# Stepwise changes to a nanobody modelled against a DUF1033 family protein

Target, a DUF1033 family protein from Planococcaceae: MEWNWNKTSINLPYSYENLKTLLDTICKKENEFPQVDFCMWCDNLTMAWDEEDLDDQDQLAFGIARDIEAQWDLYWYEFYSHEQLRKMDLTKLEFPPDWFKEFAVELAEK

Starting binder, a nanobody (numbered sequentially, not by an antibody scheme): QVQLQESGGGLVQPGGSLRLSCAASGFPVSDDDMSWVRQAPEKGLEWVSTIRGGSGRTYYKDSVKGRFTVSRDNAKNTLYLQMNSLKPEDAAQYYCARRQRLPDDPIYIREILRGQGTQVTVSS

Here is the predicted structure of the unmutated complex.
């Protein structure tokens, strides 16, 4: 079976700068994109850059994007079964308030 | 029936080393992406590292890069995490996890299998 890219409303090219911009935006109350769409964009980034030779800055961005997509799965799995998640409107789900801020700080430290 | 069992945790001083093991049964450890995750008392679950199914390419959370090494032994069907230069912030319950991408899911959520974990304590 062939795998498709995740669907997301975020169409930005994959880059360190766009990851930084999205992280800075998601941390603000005026953010308009669903958190799930950002996590899907991060997973798509990790698929696009899989097996690629990356410079130091892009390696950091790749690691943080992979951390974000993994944390999304891990968090909701602790509260809901897979069947429950399939029935939910995931665009309404939000992480605890400080999680994206921590990723933003980590990304900025290089 | 698929199972994961972690071992190798313990008490170590800052700067010390530990090697964690994760015995897999019911599936080949090399077929799927395998991850180490950890849970500290004041944090939720945190991704630490991944080894790709097939290729064996490894990825690390930035805070452990250069100190931790994930590996596998296909003959023993076992995943390992070598942890060097341990810091107090590394203290946590460590789990190995298989994260599977499900086809035809309308939403991206991987199915996760993990064991009961093994405790790592870092103190002088």
């Amino acid at each position: 079976m062939e795998w498709n890219w995740n669907k997301t409303s975020i169409n930005l090219p994959y880059s360190y700068e766009n990851l930084k911009t999205l992280l800075d935006t998601i941390c603000k109350k005026e953010n308009e994109f669903p958190q799930v769409d950002f996590c899907m964009w991060c997973d798509n980034l990790t698929m696009a850059w899989d097996e690629e030779d990356l410079d130091d800055q892009d390696q950091l961005a790749f690691g943080i994007a992979r951390d974000i997509e993994a944390q999304w799965d891990l968090y909701w799995y602790e509260f809901y079964s897979h069947e429950q998640l399939r029935k939910m409107d995931l665009t309404k789900l939000e992480f605890p308030p400080d999680w994206f801020k921590e990723f933003a700080v980590e990304l900025a430290e290089k | 029936q698929v199972q994961l069992q972690e071992s190798g945790g313990g008490l170590v001083q800052p700067g010390g080393s530990l090697r964690l093991s994760c015995a897999a049964s019911g599936f080949p450890v090399s077929d799927d992406d395998m991850s180490w995750v950890r849970q500290a008392p004041e944090k939720g679950l945190e991704w630490v590292s991944t080894i790709r199914g097939g290729s064996g390419r490894t990825y690390y959370k930035d805070s452990v890069k250069g100190r931790f090494t994930v590996s596998r032994d296909n003959a023993k069907n076992t995943l390992y995490l070598q942890m060097n230069s341990l810091k107090p912030e590394d203290a946590a319950q460590y789990y190995c996890a298989r994260r599977q991408r499900l086809p035809d899911d309308p939403i991206y959520i991987r199915e996760i299998l993990r064991g009961q974990g093994t405790q790592v304590t870092v103190s002088s």

All structures and outcomes described here were computational predictions, and none was confirmed by experiment.

## Step 1: Leucine in place of both Arg101 and Asp105

Relative to the starting sequence, leucine in place of both Arg101 and Asp105 in CDR3 made the nanobody a poorer predicted binder. Arg101 had formed a hydrogen bond with target Asn6 and a salt bridge with Asp43, and Asp105 had done likewise with target His82 and Arg86. The leucines merely rested against target Asn4 and Arg86, respectively. Lost polar pairing was the likely cost, and the starting design remained the parent sequence.

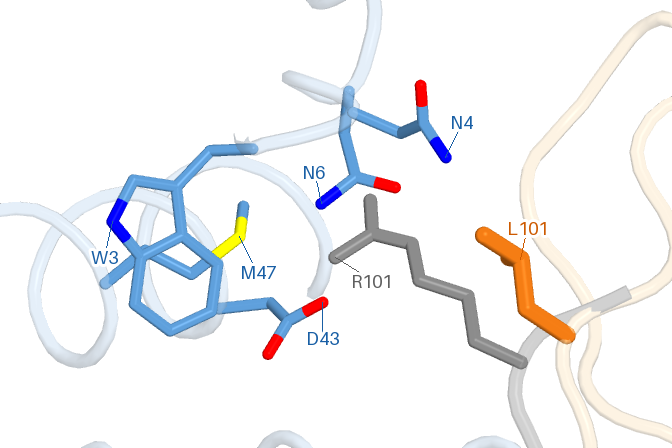
Leucine (orange) in place of binder Arg101 (gray), with target residues including Asn4, Asn6 and Asp43 in blue. These views use one predicted model apiece and draw its polar contacts as dashes; a bond that most other predictions lack is treated as absent in the text.

## Step 2: Alanine in place of Pro106, glycine in place of Ile107

With alanine in place of Pro106 and glycine in place of Ile107, predicted binding stayed about level. Neither CDR3 residue had contributed much contact: Pro106 grazed target Arg86, and Ile107 had no consistent partner. Ala106 found no lasting contact, Gly107 brushed target Asn6 and Met40, and binder Tyr108 gained a backbone hydrogen bond to target Trp72. The changes were not kept.

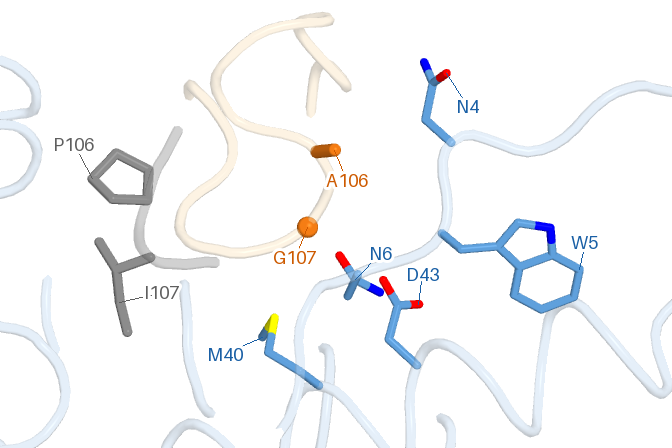
Alanine and glycine in place of binder Pro106 and Ile107, with the old binder overlaid on the new pose near target Asn6 and Met40.

## Step 3: Isoleucine in place of Arg101

After isoleucine was put in place of Arg101, modelled binding deteriorated. Ile101 lay against target Asn4 but could not reproduce the bonds to Asn6 and Asp43, and binder Arg110 lost its salt bridges to target Glu69 and Asp73. This single change, which was discarded, suggested that a hydrocarbon side chain suited this polar patch poorly.

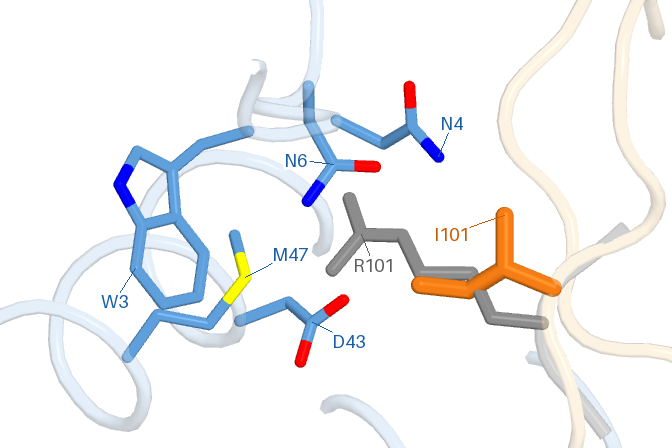
Isoleucine in place of binder Arg101, near target Asn4, Asn6 and Asp43.

## Step 4: Lysine in place of Arg101, valine in place of Ile107

Lysine in place of Arg101, together with valine in place of Ile107, seemed to do little to predicted binding. Lys101 lacked the salt bridge to target Asp43, but kept the hydrogen bond to Asn6 and added one to the backbone of Asn4. Binder Val107 met target Arg86. A long, positively charged hydrogen-bond donor may therefore have sufficed at position 101. The parent sequence was retained.

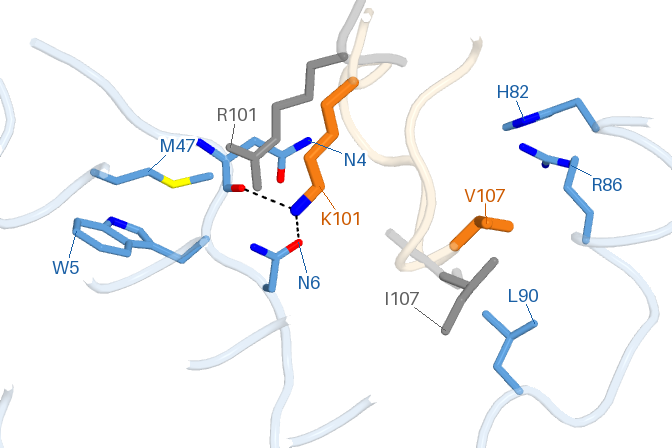
Lysine and valine in place of binder Arg101 and Ile107, with target Asn4, Asn6 and Arg86.

## Step 5: Methionine in place of Tyr108

Compared with the parent sequence, methionine in place of Tyr108 gave a roughly equivalent binder in the prediction. The flexible, nonpolar side chain preserved this CDR3 position's contact with target Met40 and also reached Lys7, while binder Ile107 settled against target Arg86. The aromatic ring appeared dispensable, but the change was not carried forward.

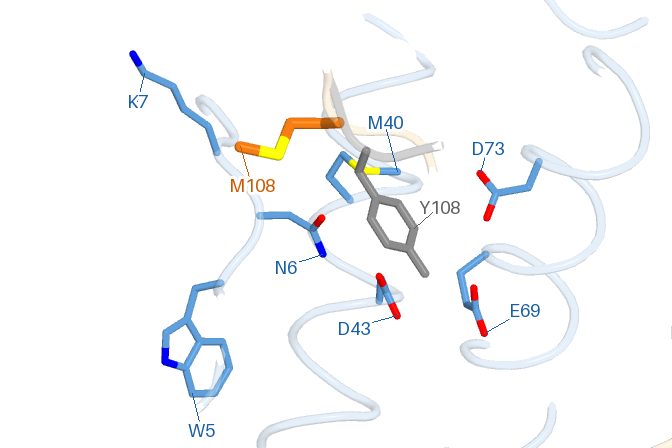
Methionine in place of binder Tyr108, near target Lys7 and Met40.

## Step 6: Arginine in place of Tyr59, tyrosine in place of Arg110

With arginine in place of Tyr59 in CDR2 and tyrosine in place of Arg110 in CDR3, computed binding went down. Arg59 stayed against target Phe62 and bonded to the backbone of Trp49 and Glu52, but gave up contacts with Asp50 and Arg66. Binder Arg110 had formed salt bridges with target Asp43, Glu69 and Asp73, whereas neutral tyrosine hydrogen-bonded to Asp43 and lay against it and Asp73. Either change could have been responsible, and both were dropped.

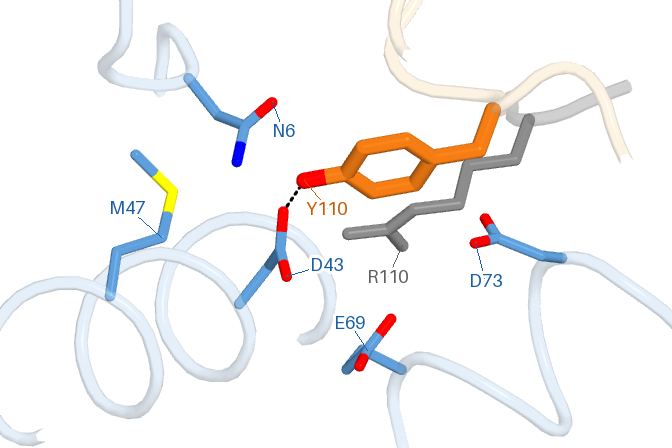
Tyrosine in place of binder Arg110, with target Asp43, Glu69 and Asp73.

## Step 7: Histidine in place of both Arg57 and Ile109

After histidine was put in place of both Arg57 and Ile109, predicted binding weakened. In CDR2, His57 still touched target Glu51 but lost arginine's hydrogen bonds to the backbone of Glu51 and Glu52. In CDR3, His109 stayed against target Leu85 and Leu90 and bonded to the Leu85 backbone. Shorter reach at 57 or added polarity beside the leucines may have mattered, although the binder also shifted on the target. Neither change was kept.

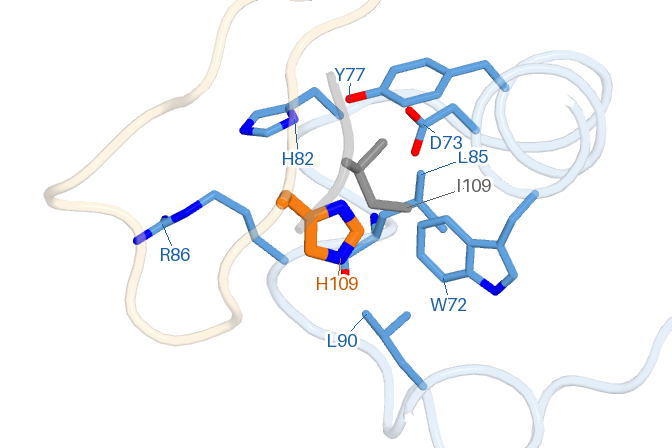
Histidine in place of binder Ile109, near target Leu85 and Leu90.

## Step 8: Phenylalanine in place of Arg99, proline in place of Ile107

Phenylalanine in place of Arg99 and proline in place of Ile107, both in CDR3, seemed to help predicted binding. Position 99 exchanged salt bridges with target Glu69 and Asp73 for packing against Asp73 and Leu74, while Pro107 only skimmed target Leu90. In the framework, Gln39 gained a hydrogen bond to target Glu78 as Arg114 lost its salt bridge there, and binder Leu45 and Arg114 met target Tyr77. Added nonpolar contact along this helix plausibly outweighed the lost charge pairs, though neither change was tested alone. Both entered the parent sequence.

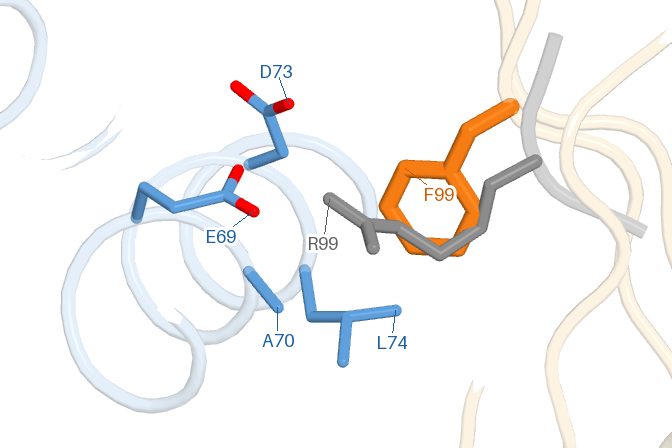
Phenylalanine in place of binder Arg99, with target Glu69, Asp73 and Leu74.

## Step 9: Lysine in place of Arg110

Relative to the new parent sequence, lysine in place of Arg110 made a poorer predicted binder. The local contacts did not explain this: lysine kept the salt bridges to target Glu69 and Asp73, added one to Asp43 and made a backbone hydrogen bond to Tyr77. The cost may have arisen in the framework, where Trp47 and Lys61 gained contacts but Gln39 lost its bond to target Glu78 and binder Leu45 parted from target Tyr77 and Glu78. The change was set aside.

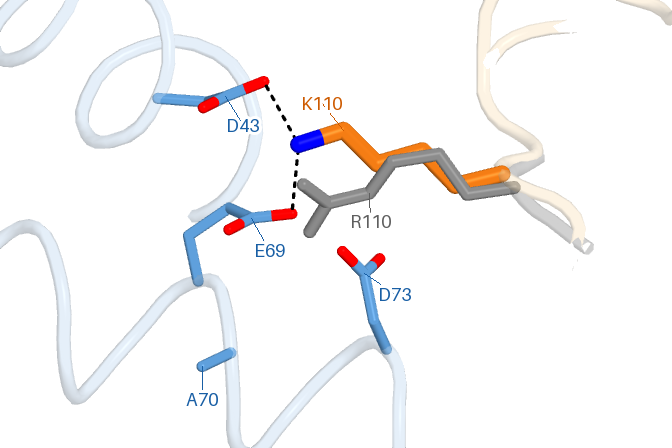
Lysine in place of binder Arg110, with target Asp43, Glu69 and Asp73.

## Step 10: Arginine in place of Tyr59, lysine in place of Arg110

With arginine in place of Tyr59 and lysine in place of Arg110, modelled binding fell sharply. Arg59 again lacked tyrosine's contacts with target Asp50 and Arg66. Binder Lys110 paired with target Asp43 and Glu69, missed Asp73 and lay close to the like-charged Arg66, while framework Val37 lost contact with target Leu74. The drop exceeded that with lysine alone, suggesting that positive charge at position 59 was unfavorable near target Arg66. The parent sequence stood.

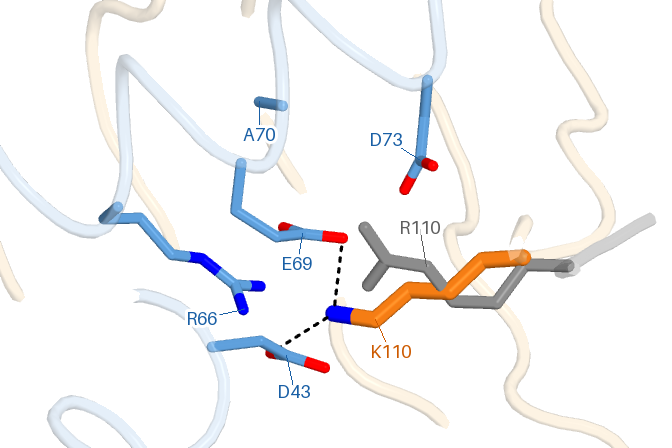
Lysine in place of binder Arg110, near target Asp43, Arg66 and Glu69.

## Step 11: Lysine in place of Glu111

After lysine was put in place of Glu111 in CDR3, predicted binding remained comparable. Both side chains leaned on target His82, implying that this contact depended little on charge. Binder Arg52, Phe99 and Arg101 lost contacts with target Trp3, Asp73 and Asn6, respectively, without evident cost. The change was not adopted.

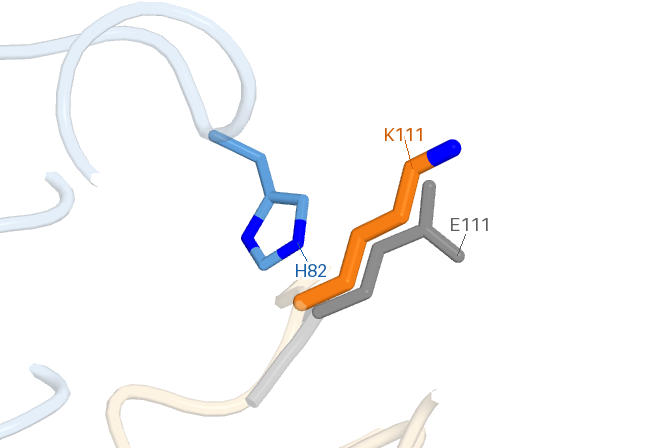
Lysine in place of binder Glu111, beside target His82.

## Step 12: Lysine in place of Arg52

Lysine in place of Arg52 in CDR2 appeared to hurt computed binding. Although close to the positive target Arg66, arginine had lain against target Trp3 and formed a salt bridge with Asp50, which lysine scarcely reached. Framework contacts with target Tyr77 also disappeared. Since charge was conserved, arginine's length and flat guanidinium group probably mattered, and it was retained.

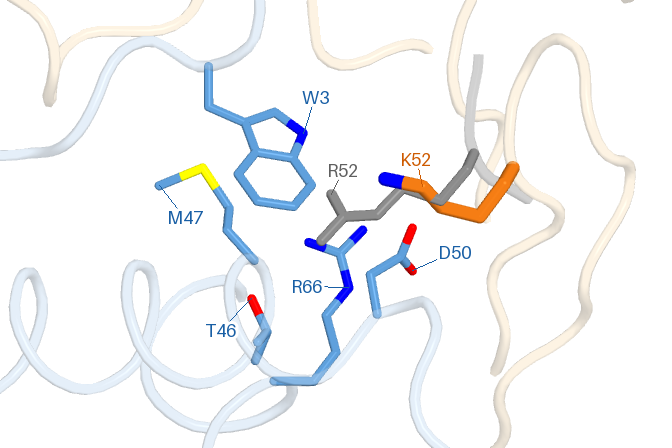
Lysine in place of binder Arg52, with target Trp3, Asp50 and Arg66.

## Step 13: Lysine in place of Arg57, asparagine in place of Glu111

Against the parent sequence, lysine in place of Arg57 with asparagine in place of Glu111 yielded a weaker predicted binder. Lys57 bonded to the backbone of target Asp50 instead of Glu52 and no longer touched Glu51, while binder Asn111 made only glancing contact with target Tyr77 and His82. As in step 7, arginine may have fitted this target loop better, but its replacement was not isolated. Both changes were discarded.

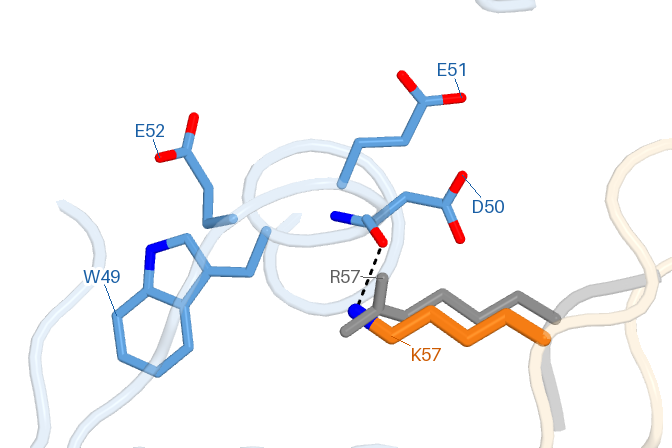
Lysine in place of binder Arg57, with target Asp50, Glu51 and Glu52.

## Step 14: Glutamate in place of Tyr59, methionine in place of Tyr108

With glutamate in place of Tyr59 and methionine in place of Tyr108, predicted binding went up. Glu59 preserved the packing against target Phe62 and Arg66 and hydrogen-bonded to target Gln59 rather than Asp50. Binder Asp33 and Thr50 also engaged Arg66. Met108 nestled among target Val36, Cys39, Met40, Asp43, Glu69 and Trp72. Negative charge near Arg66 and a pliable side chain in this pocket were both plausible contributors, though methionine alone had made little difference in an earlier parent sequence. The pair was carried forward.

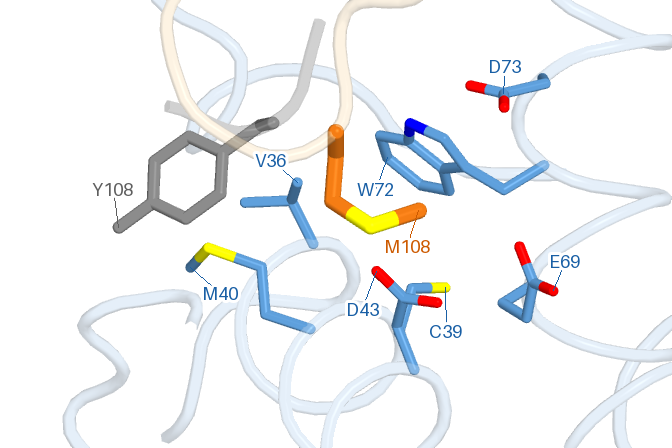
Methionine in place of binder Tyr108, among target Val36, Cys39, Met40 and Trp72.

## Step 15: Glutamine in place of Asp33

After glutamine was put in place of Asp33 in CDR1, modelled binding declined. The salt bridge to target Arg66 became a hydrogen bond from a neutral amide, and binder Pro106 lost contact with target Arg86. This suggested that the negative charge itself was useful, and aspartate stayed.

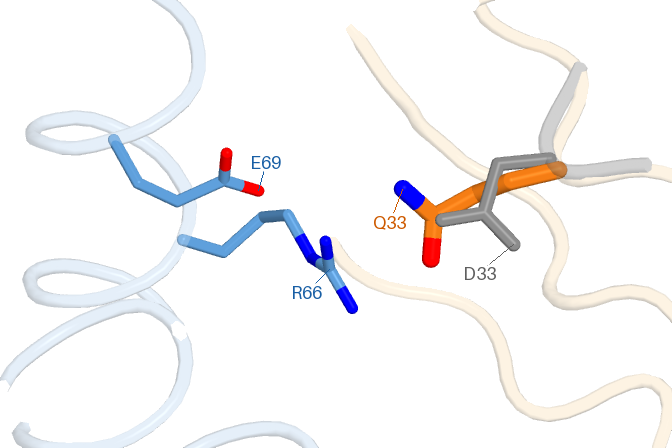
Glutamine in place of binder Asp33, with target Arg66 and Glu69.

## Step 16: Glycine in place of Arg101, serine in place of Arg110

Glycine in place of Arg101, combined with serine in place of Arg110, seemed to harm predicted binding. Lacking a side chain, Gly101 lost the packing and hydrogen bond to target Asn4. Binder Ser110 offered only a hydrogen bond to target Asp73, where arginine had paired with Asp43, Glu69 and Asp73. The two losses could not be separated here, and neither change was kept.

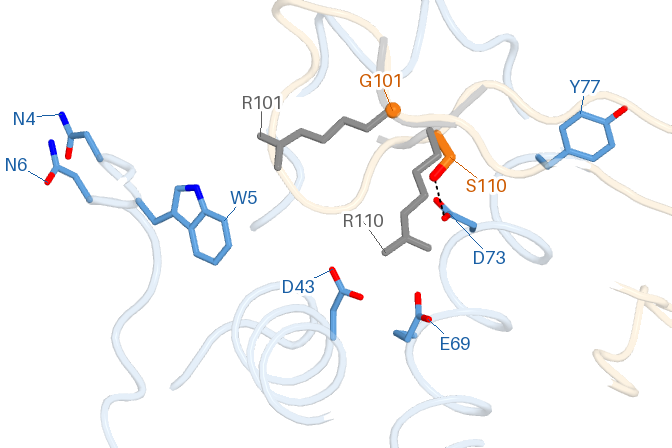
Glycine and serine in place of binder Arg101 and Arg110, with target Asn4, Asp43 and Asp73.

## Step 17: Asparagine in place of Arg110

Relative to the parent sequence, asparagine in place of Arg110 made an approximately equivalent predicted binder. It hydrogen-bonded to and rested against target Asp73, without any of arginine's salt bridges. Those bridges were apparently not essential in this setting, so the decline in step 16 may have reflected glycine at 101 or serine's smaller size. The parent sequence was unchanged.

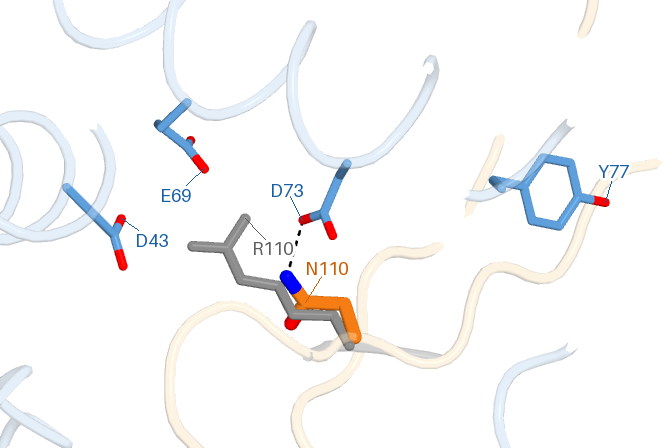
Asparagine in place of binder Arg110, with target Asp43, Glu69 and Asp73.

## Step 18: Lysine in place of Arg110

With lysine in place of Arg110, now alongside Glu59 and Met108, computed binding rose. Lys110 kept the salt bridges to target Asp43, Glu69 and Asp73, lay against Asp73 and added backbone hydrogen bonds to Asp73 and Tyr77. Binder Arg101 left target Asn4 and regained its salt bridge with Asp43. Lysine had made similar contacts in step 9 with the opposite outcome, so its benefit appeared to depend on one or both changes from step 14. It was kept.

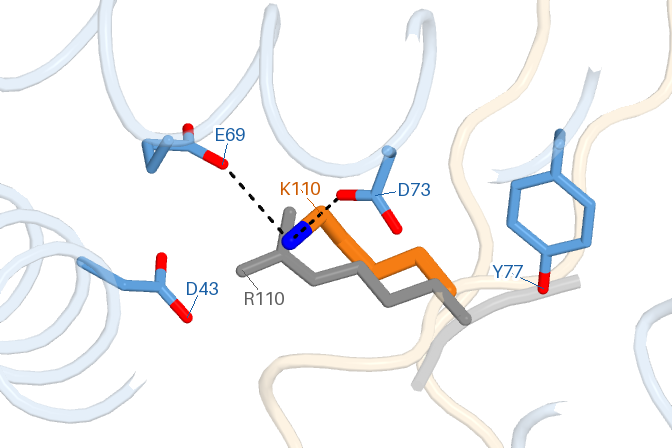
Lysine in place of binder Arg110, with target Asp43, Glu69, Asp73 and Tyr77.

## The final design and what the predictions favored

The best design carried Glu59, Phe99, Pro107, Met108 and Lys110 and was predicted to bind far better than the starting nanobody.

Final sequence: QVQLQESGGGLVQPGGSLRLSCAASGFPVSDDDMSWVRQAPEKGLEWVSTIRGGSGRTEYKDSVKGRFTVSRDNAKNTLYLQMNSLKPEDAAQYYCARFQRLPDDPPMIKEILRGQGTQVTVSS

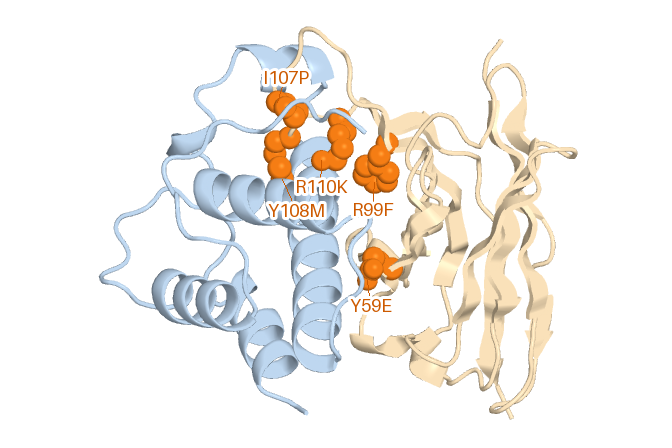
The final complex, with the target in pale blue, the binder in pale orange and side chains differing from the start as orange spheres.

The predictions favored nonpolar contact along the target helix bearing Ala70, Leu74 and Tyr77, supplied by binder Val37, Leu45, Trp47, Phe99 and Ile112. Hydrophobic Met108 and Ile109 in CDR3 extended that contact toward target Met40, Trp72, Leu85 and Leu90. Binder Phe99 and Pro107 improved the design as a pair, as did Glu59 and Met108, so their individual shares remained unknown.

Around target Arg66, the favored binder had an acid at 33 and glutamate at 59, with arginines at 52 and 57 reaching the target loop from Asp50 to Glu52. In CDR3, it had a long basic residue at 101 and kept Asp105 opposite target Arg86. Lysine at 110 best suited target Asp43, Glu69 and Asp73, but only once positions 59 and 108 had changed.

The choices to avoid, according to the predictions, were an aliphatic residue at binder position 101, loss of the charge at 33, lysine at 52 and probably arginine at 59. Even an exchange of arginine for lysine had to be judged in the sequence that carried it.